The target was an ANTAR domain-containing protein from Mycobacteroides.

Target sequence: MATPAEHLLAMKVLAARPVRDADDALILLQHLNIRTTDAVWEIVGRYFTDTVISDRSRLFVDDILGRAIRV

Starting nanobody, numbered sequentially along the chain: EVQLVESGGGLVQPGGSLRLSCAASGSTSGILTKAWYRQAPGKGRELVAGIHIGGSTDYADSVKGRFTISRDNAKNTLYLQMNSLRPEDTAVYYCAFSRRYSFSLRNVSYWGQGTLVTVSS

Backbone model:
Amino acid sequence: MATPAEHLLAMKVLAARPVRDADDALILLQHLNIRTTDAVWEIVGRYFTDTVISDRSRLFVDDILGRAIRV
Amino acid sequence: EVQLVESGGGLVQPGGSLRLSCAASGSTSGILTKAWYRQAPGKGRELVAGIHIGGSTDYADSVKGRFTISRDNAKNTLYLQMNSLRPEDTAVYYCAFSRRYSFSLRNVSYWGQGTLVTVSS
């Protein structure tokens, strides 16, 4: 069963592992053409409706989204 | 912490219009949904309209085509435009924000104190 790119991004963002997940998340953001934090949180919310977004995940997304846009 | 203050309620005749506002103060970081609920006397609180962080909306069937939810993120404000009002729309209207991607009542994180809308001849 193939996990769609949005679902995989949501999983990586929730795990928020700085080394392991950062490169994968950058690739997924660029592939999906996601340019805002709100779009990331929309995706996370759609796939994980009962999850409150942690501070760790918010900081992770701010960092990787900043890098994706600048590159 | 988020504090929510509703305004714009009042007395209006059937067929009239009102615009409700909900001013949010404090940090809204982590809020995934914003919504309007209403509660008529003797009834439970029900969803009227909701908006997800990404902008998609949901409406109760009874208000579709008559009510419009909108937001101004720069002013940290949620709106409800209510047109073609009916006596059945009489209720206290509550602004609600949630840290979950859900419009379920049990998942609401913050409530306003409510604003009364009365639709009567």

All structures and effects described here were computed, and none was confirmed by experiment.

Mutant 1 was S29->E/I53->N/Y101->N. In the binder, S29 of CDR1 hydrogen-bonded to target R58, and I53 of CDR2 lay against target D38, W41 and E42. Y101 of CDR3 rested on target E42, G45, R46 and T49, with a hydrogen bond to E42 and a backbone pairing with T49. Predicted affinity fell sharply, and no reliable pose emerged. Replacing two large packing groups with small polar amides probably removed much of the buried surface.

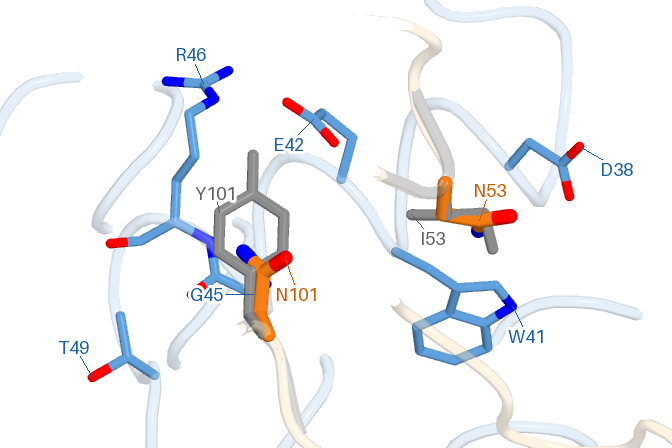
Y101->N and I53->N overlaid on the starting pose near target D38, W41, E42 and T49, with old side chains gray, new ones orange and target residues blue. These views use one predicted model apiece and draw its polar contacts as dashes; only those that persist from model to model count as bonds in the text.

Mutant 2, G30->N/Y101->K, changed a CDR1 glycine that grazed target R58, along with the tyrosine lying over target E42 and G45. It was predicted to bind far more weakly and could not be placed with confidence. Lysine might in principle pair with E42, but its flexible chain is a poor substitute for a flat ring on a helix surface.

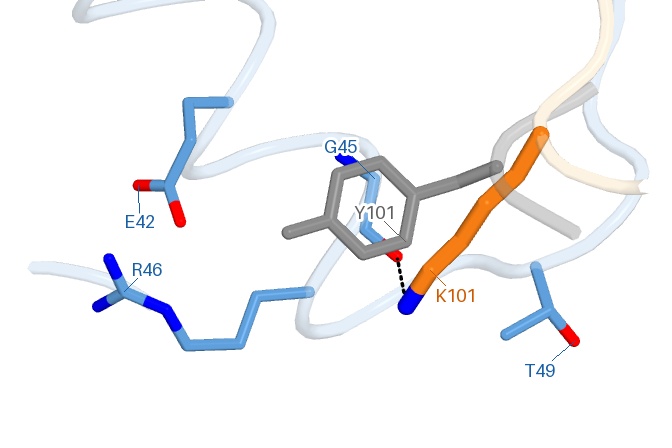
Y101->K beside target E42, G45, R46 and T49.

In mutant 3, R99->Y/Y101->T, the same tyrosine was exchanged together with CDR3's R99, which packed against target V52 and sat near the like charge of target R58. The pair was predicted to diminish binding. In a shifted pose, Y99 touched target I53 and R58 and hydrogen-bonded to both, while T101 lay on target T49 and bonded to the backbone of D50 and T51. Binder S29 gained bonds to target W41 and R58, but binder I53, G54 and R100 each lost a contact. The new bonds apparently did not repay the weakened hold on the helix around target E42.

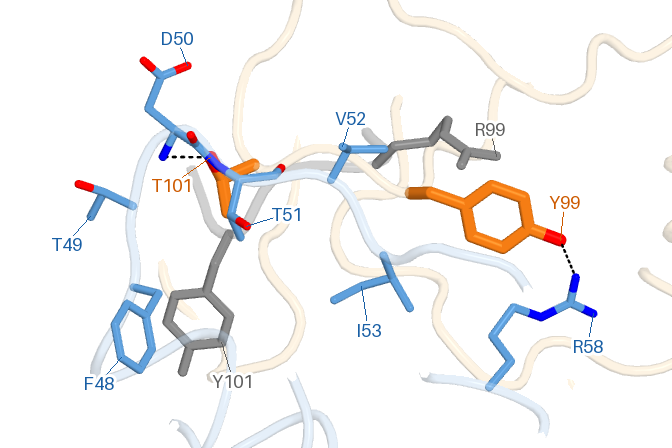
R99->Y and Y101->T among target T49, D50, T51, V52, I53 and R58.

Mutant 4 altered CDR2 with I53->A/G54->L/S56->T. The isoleucine covered target D38, W41 and E42, the glycine's backbone bonded to E42, and the serine only brushed that glutamate. This mutant was far inferior by the score, with no dependable pose. Alanine may have left a gap, or leucine may have crowded a spot where the backbone approached the target closely.

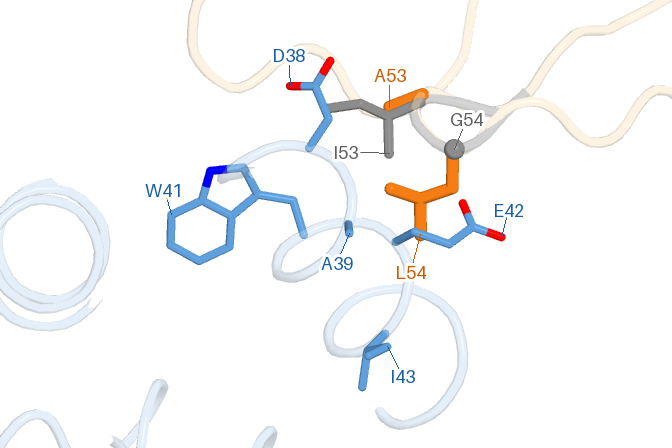
I53->A and G54->L overlaid on the incumbent's pose near target D38, W41 and E42.

S56->K/Y101->T, mutant 5, replaced two neighbors of target E42: the serine that skimmed it and the tyrosine that bonded to it. Predicted affinity dropped steeply, and the placement was uncertain. A positive charge near the glutamate seemingly could not make up for the missing ring.

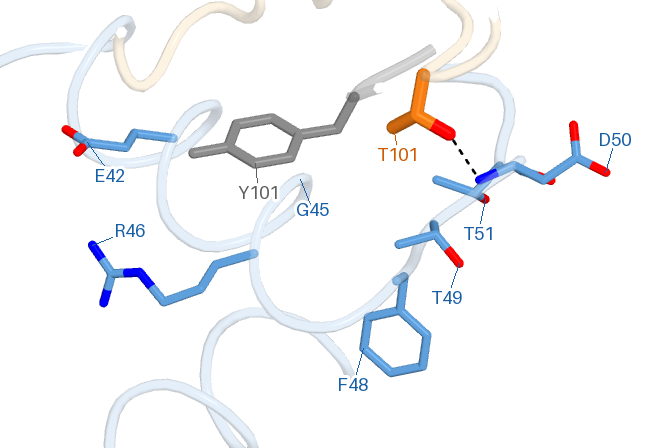
Y101->T with target E42, G45, T49, D50 and T51.

Mutant 6 was R100->L/Y101->D. Binder R100 packed against target D50 and V52 and bonded to the D50 backbone, while Y101 spanned target E42 to T49. The mutant was predicted to bind much worse and had no credible pose. Leucine cannot form a side-chain hydrogen bond, and aspartate would bring a negative charge toward target E42 and D50, so either swap could have contributed.

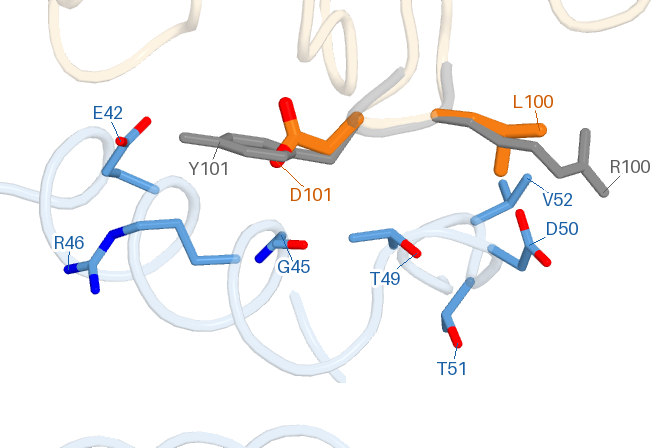
R100->L and Y101->D overlaid on the incumbent's pose near target E42, T49, D50 and V52.

Mutant 7, S29->Q/Y101->R, put longer polar side chains in place of the hydrogen-bond partners of target R58 and E42. The swaps were predicted to diminish binding greatly, leaving the pose unresolved. Like lysine, arginine offered a charge complementary to E42, which suggested that charge alone was not what position 101 needed.

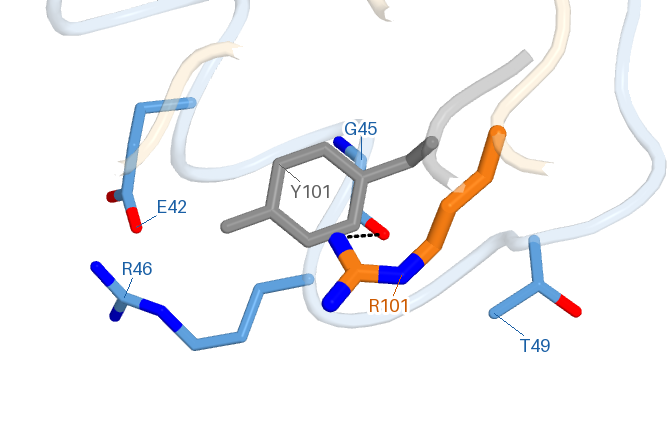
Y101->R near target E42, G45, R46 and T49.

Mutant 8 combined S29->F/S109->A. The first serine bonded to target R58, whereas the second, in CDR3, had no stable contact. It was predicted to bind more tightly and became the incumbent. F29 now packed against R58, and A109 remained out of contact. Elsewhere, binder S102 gained a hydrogen bond to target T49, and binder R99 no longer sat close to R58. An aromatic face suits an arginine side chain, making F29 a plausible cause, although neither swap was tested alone.

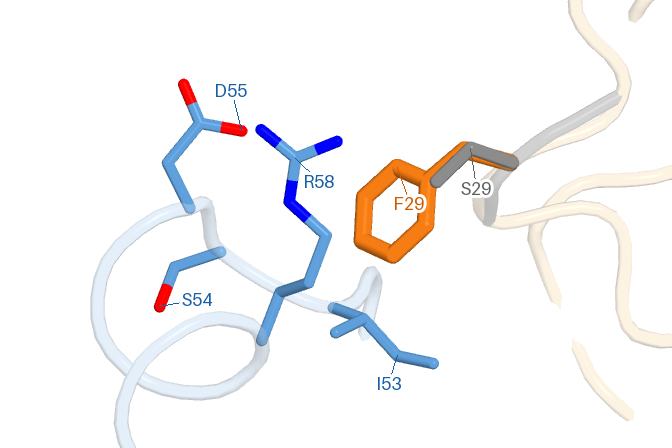
S29->F alongside target I53, S54, D55 and R58.

Mutant 9 added F29->Y/L32->F/Y101->L to this new incumbent. Binder F29 lay on target R58, L32 of CDR1 on target I53, and Y101 on the stretch from target E42 to T49. Predicted affinity fell a long way, and no trustworthy pose was found. Leucine kept some hydrophobic bulk at 101 but lacked the ring and hydroxyl; its effect could not be separated from the CDR1 swaps.

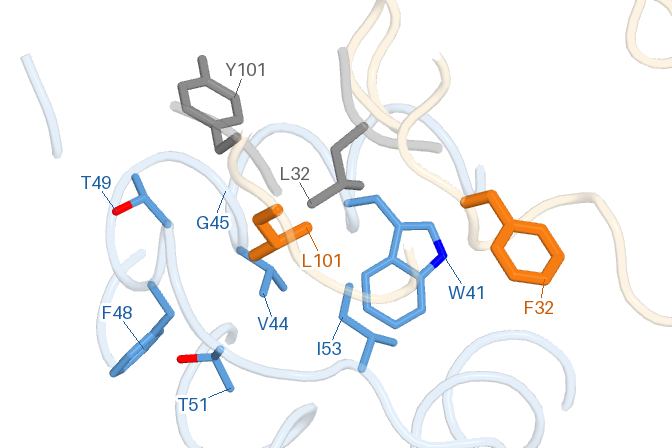
Y101->L and L32->F near target W41, V44, G45, T49 and I53.

Mutant 10, T28->I/L32->F, stayed within CDR1, where T28 had no lasting contact and L32 leaned on target I53. It was predicted to bind much more weakly, without a well-defined pose. The larger ring may have fitted badly in this setting, or isoleucine may have disturbed the loop, but the contacts did not settle the matter.

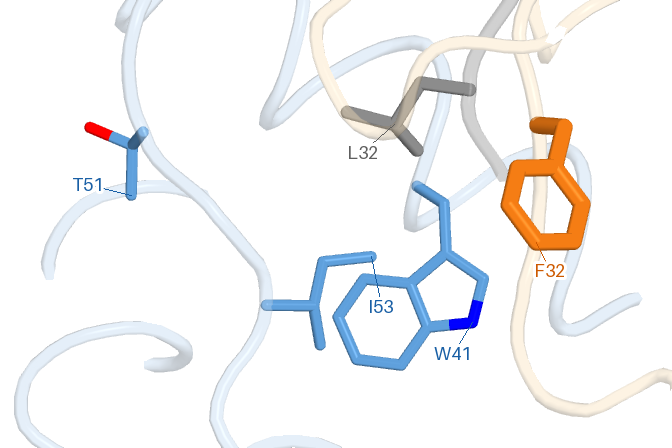
L32->F overlaid on the incumbent's pose beside target W41, T51 and I53.

With F29->M/Y101->M, mutant 11 exchanged the rings resting on target R58 and on target E42 and G45 for methionines. By the score it was greatly inferior, and its position on the target was unclear. Flexible hydrophobic chains probably could not reproduce the broad aromatic contacts, and methionine offered no equivalent of the tyrosine hydroxyl.

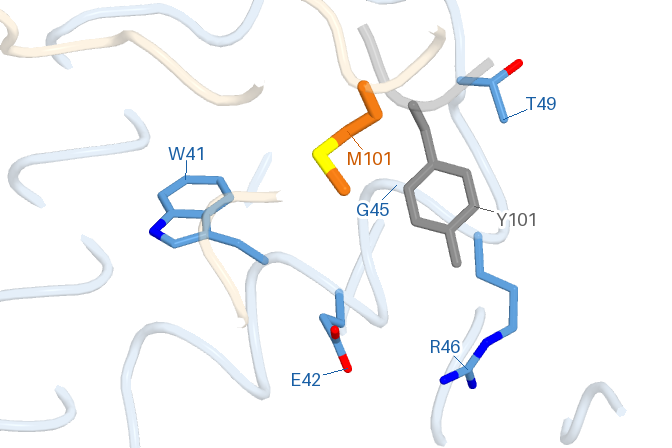
Y101->M with target W41, E42, G45, R46 and T49.

Mutant 12 was L32->F/R100->S/S102->G. Binder L32 touched target I53, R100 engaged target D50 and V52, and S102 held target T49 through a backbone pairing and a further hydrogen bond. These swaps were predicted to boost binding, and all three joined the incumbent. The pose shifted: F32 only grazed target R58, S100 still touched D50, and G102 kept the backbone pairing. Binder I31 and S56 gained backbone bonds to target R58 and E42, respectively. Binder I53 traded target D38 and E42 for target I53, and F29 left R58. Smaller residues flanking Y101 may have let the nanobody settle differently and accommodate F32, which had appeared in two losing mutants, but no single swap could be credited.

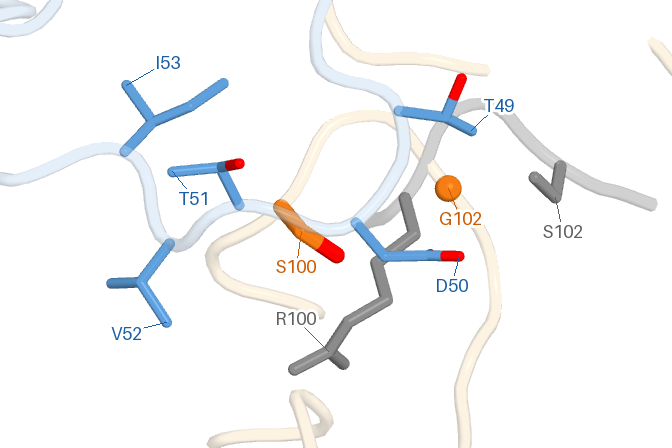
R100->S and S102->G along target T49, D50, T51, V52 and I53.

Mutant 13 tried G30->S/I31->T/Y101->L on that background. Binder G30 brushed target R58, and the I31 backbone bonded to it. Y101 now packed against target W41, E42, G45 and T49, still bonding to E42 and T49. The mutant was predicted to bind far worse. S30 made no stable contact, T31 kept the backbone bond, and S100 gained one to the target T49 backbone. L101 retained its T49 pairing and lay against target W41, V44, G45 and I53, but lost E42. Binder S56 also lost both its bonds to E42, and binder I53 left target I53. Hydrophobic packing thus seemed insufficient once the bonds around the glutamate were gone.

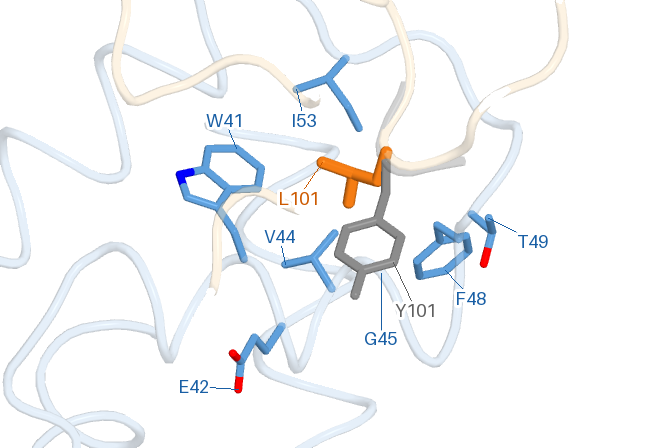
Y101->L among target W41, E42, V44, G45, T49 and I53.

Mutant 14, S104->T/N107->I, changed two CDR3 residues that hydrogen-bonded to target D50, the asparagine through that residue's backbone. Predicted affinity fell heavily, and no convincing pose remained. Isoleucine cannot replace the amide's bond, and threonine's extra methyl may have misaligned the hydroxyl.

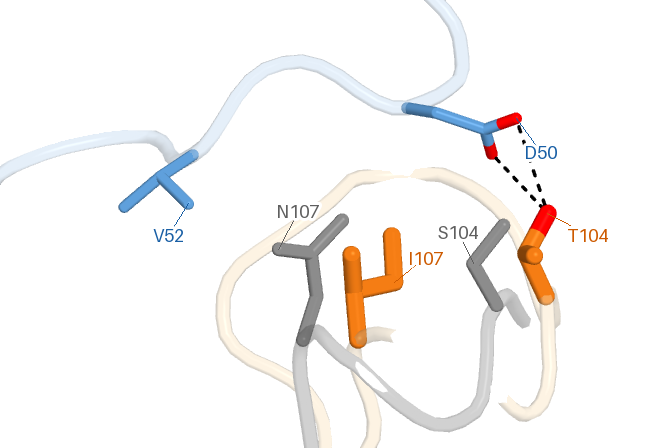
S104->T and N107->I near target D50 and V52.

Mutant 15 was G54->K/F103->H/N107->H. Binder G54 lightly touched target D38, W41 and E42, F103 skimmed target D50, and N107 bonded to the D50 backbone. It was predicted to bind far more weakly and was not docked reliably. Lysine may have been too bulky at 54 despite the nearby acids, and histidine may not have matched asparagine's bonding geometry.

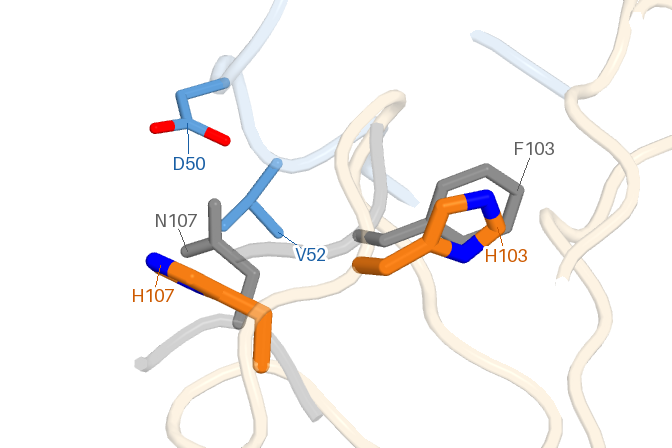
F103->H and N107->H beside target D50 and V52.

In mutant 16, I53->L/G54->S/Y101->F, the swaps were chemically conservative. Binder I53 lay on target W41 and I53, G54 sat at the edge of target D38, W41 and E42, and Y101 bonded to E42. The result was far inferior by the score, with no secure pose. Phenylalanine kept the ring but lacked a hydroxyl for E42, a plausible cost, though the CDR2 swaps could equally have spoiled a close fit.

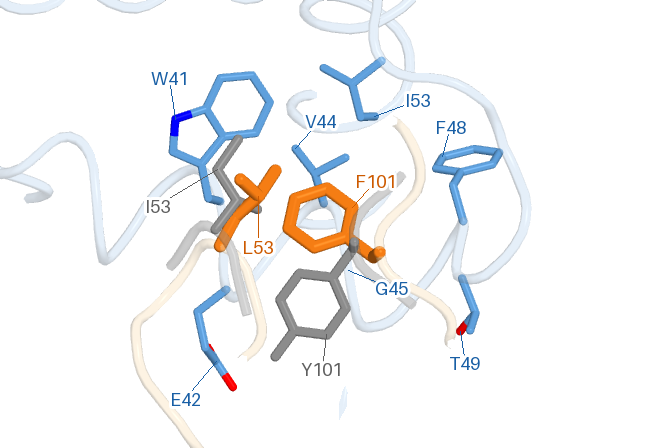
I53->L and Y101->F near target W41, E42, G45, T49 and I53.

Mutant 17 carried F32->S/I53->F/R106->Y. Binder F32 made a glancing contact with target R58, binder I53 packed against target W41 and I53, and R106 of CDR3 had no persistent partner. The combination was predicted to diminish binding severely, and the pose was indeterminate. A ring at 53 may have overfilled the space beside W41, while shrinking F32 may have removed support within the nanobody.

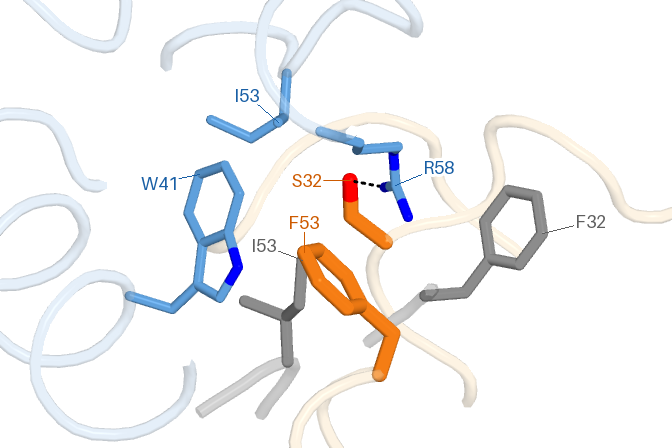
F32->S and I53->F with target W41, I53 and R58.

The best design overall was mutant 12, carrying S29->F/L32->F/R100->S/S102->G/S109->A relative to the start. It was predicted to bind far more tightly than the starting nanobody, with a confidently modelled interface.

Final sequence: EVQLVESGGGLVQPGGSLRLSCAASGSTFGIFTKAWYRQAPGKGRELVAGIHIGGSTDYADSVKGRFTISRDNAKNTLYLQMNSLRPEDTAVYYCAFSRSYGFSLRNVAYWGQGTLVTVSS

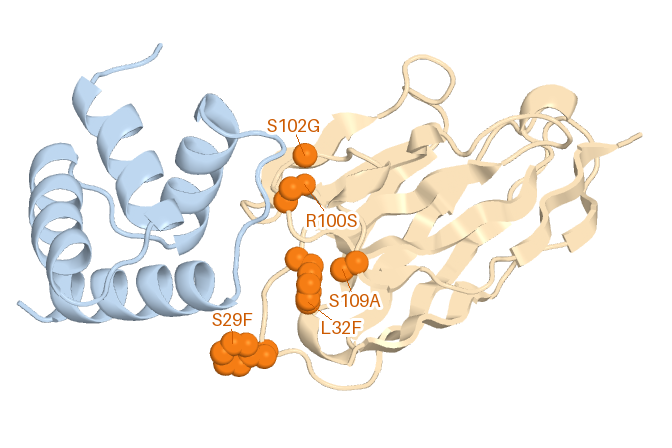
The whole final complex, with the target pale blue, the binder pale orange and side chains that differ from the start as orange spheres.

The predictions favored a binder that held both the target helix bearing W41, E42 and G45 and the loop from T49 to I53. Tyrosine at binder 101 bridged the two, with its ring on the helix, a hydrogen bond to E42 and its backbone paired with T49. Isoleucine at binder 53 supplied hydrophobic packing against target W41 and I53, next to a glycine at 54 and a serine at 56 that bonded to E42. In CDR3, small residues at 100 and 102 suited the target loop, and the polar S104 and N107 bonded to target D50. The backbones of binder R99 and I31 held target R58, with R99 also pairing with target I53 despite its like charge near R58. Binder F29 finished against target D55.

The predictions disfavored every mutant that replaced binder Y101, I53, G54 or N107, including those offering positive charges to the target's acidic residues. Because swaps always came in groups, the evidence against any one substitution was indirect, and it was most extensive for Y101. On balance, the models favored keeping those four residues and the hydrogen bonds to target E42 and D50, while avoiding added bulk in the closely fitted CDR2.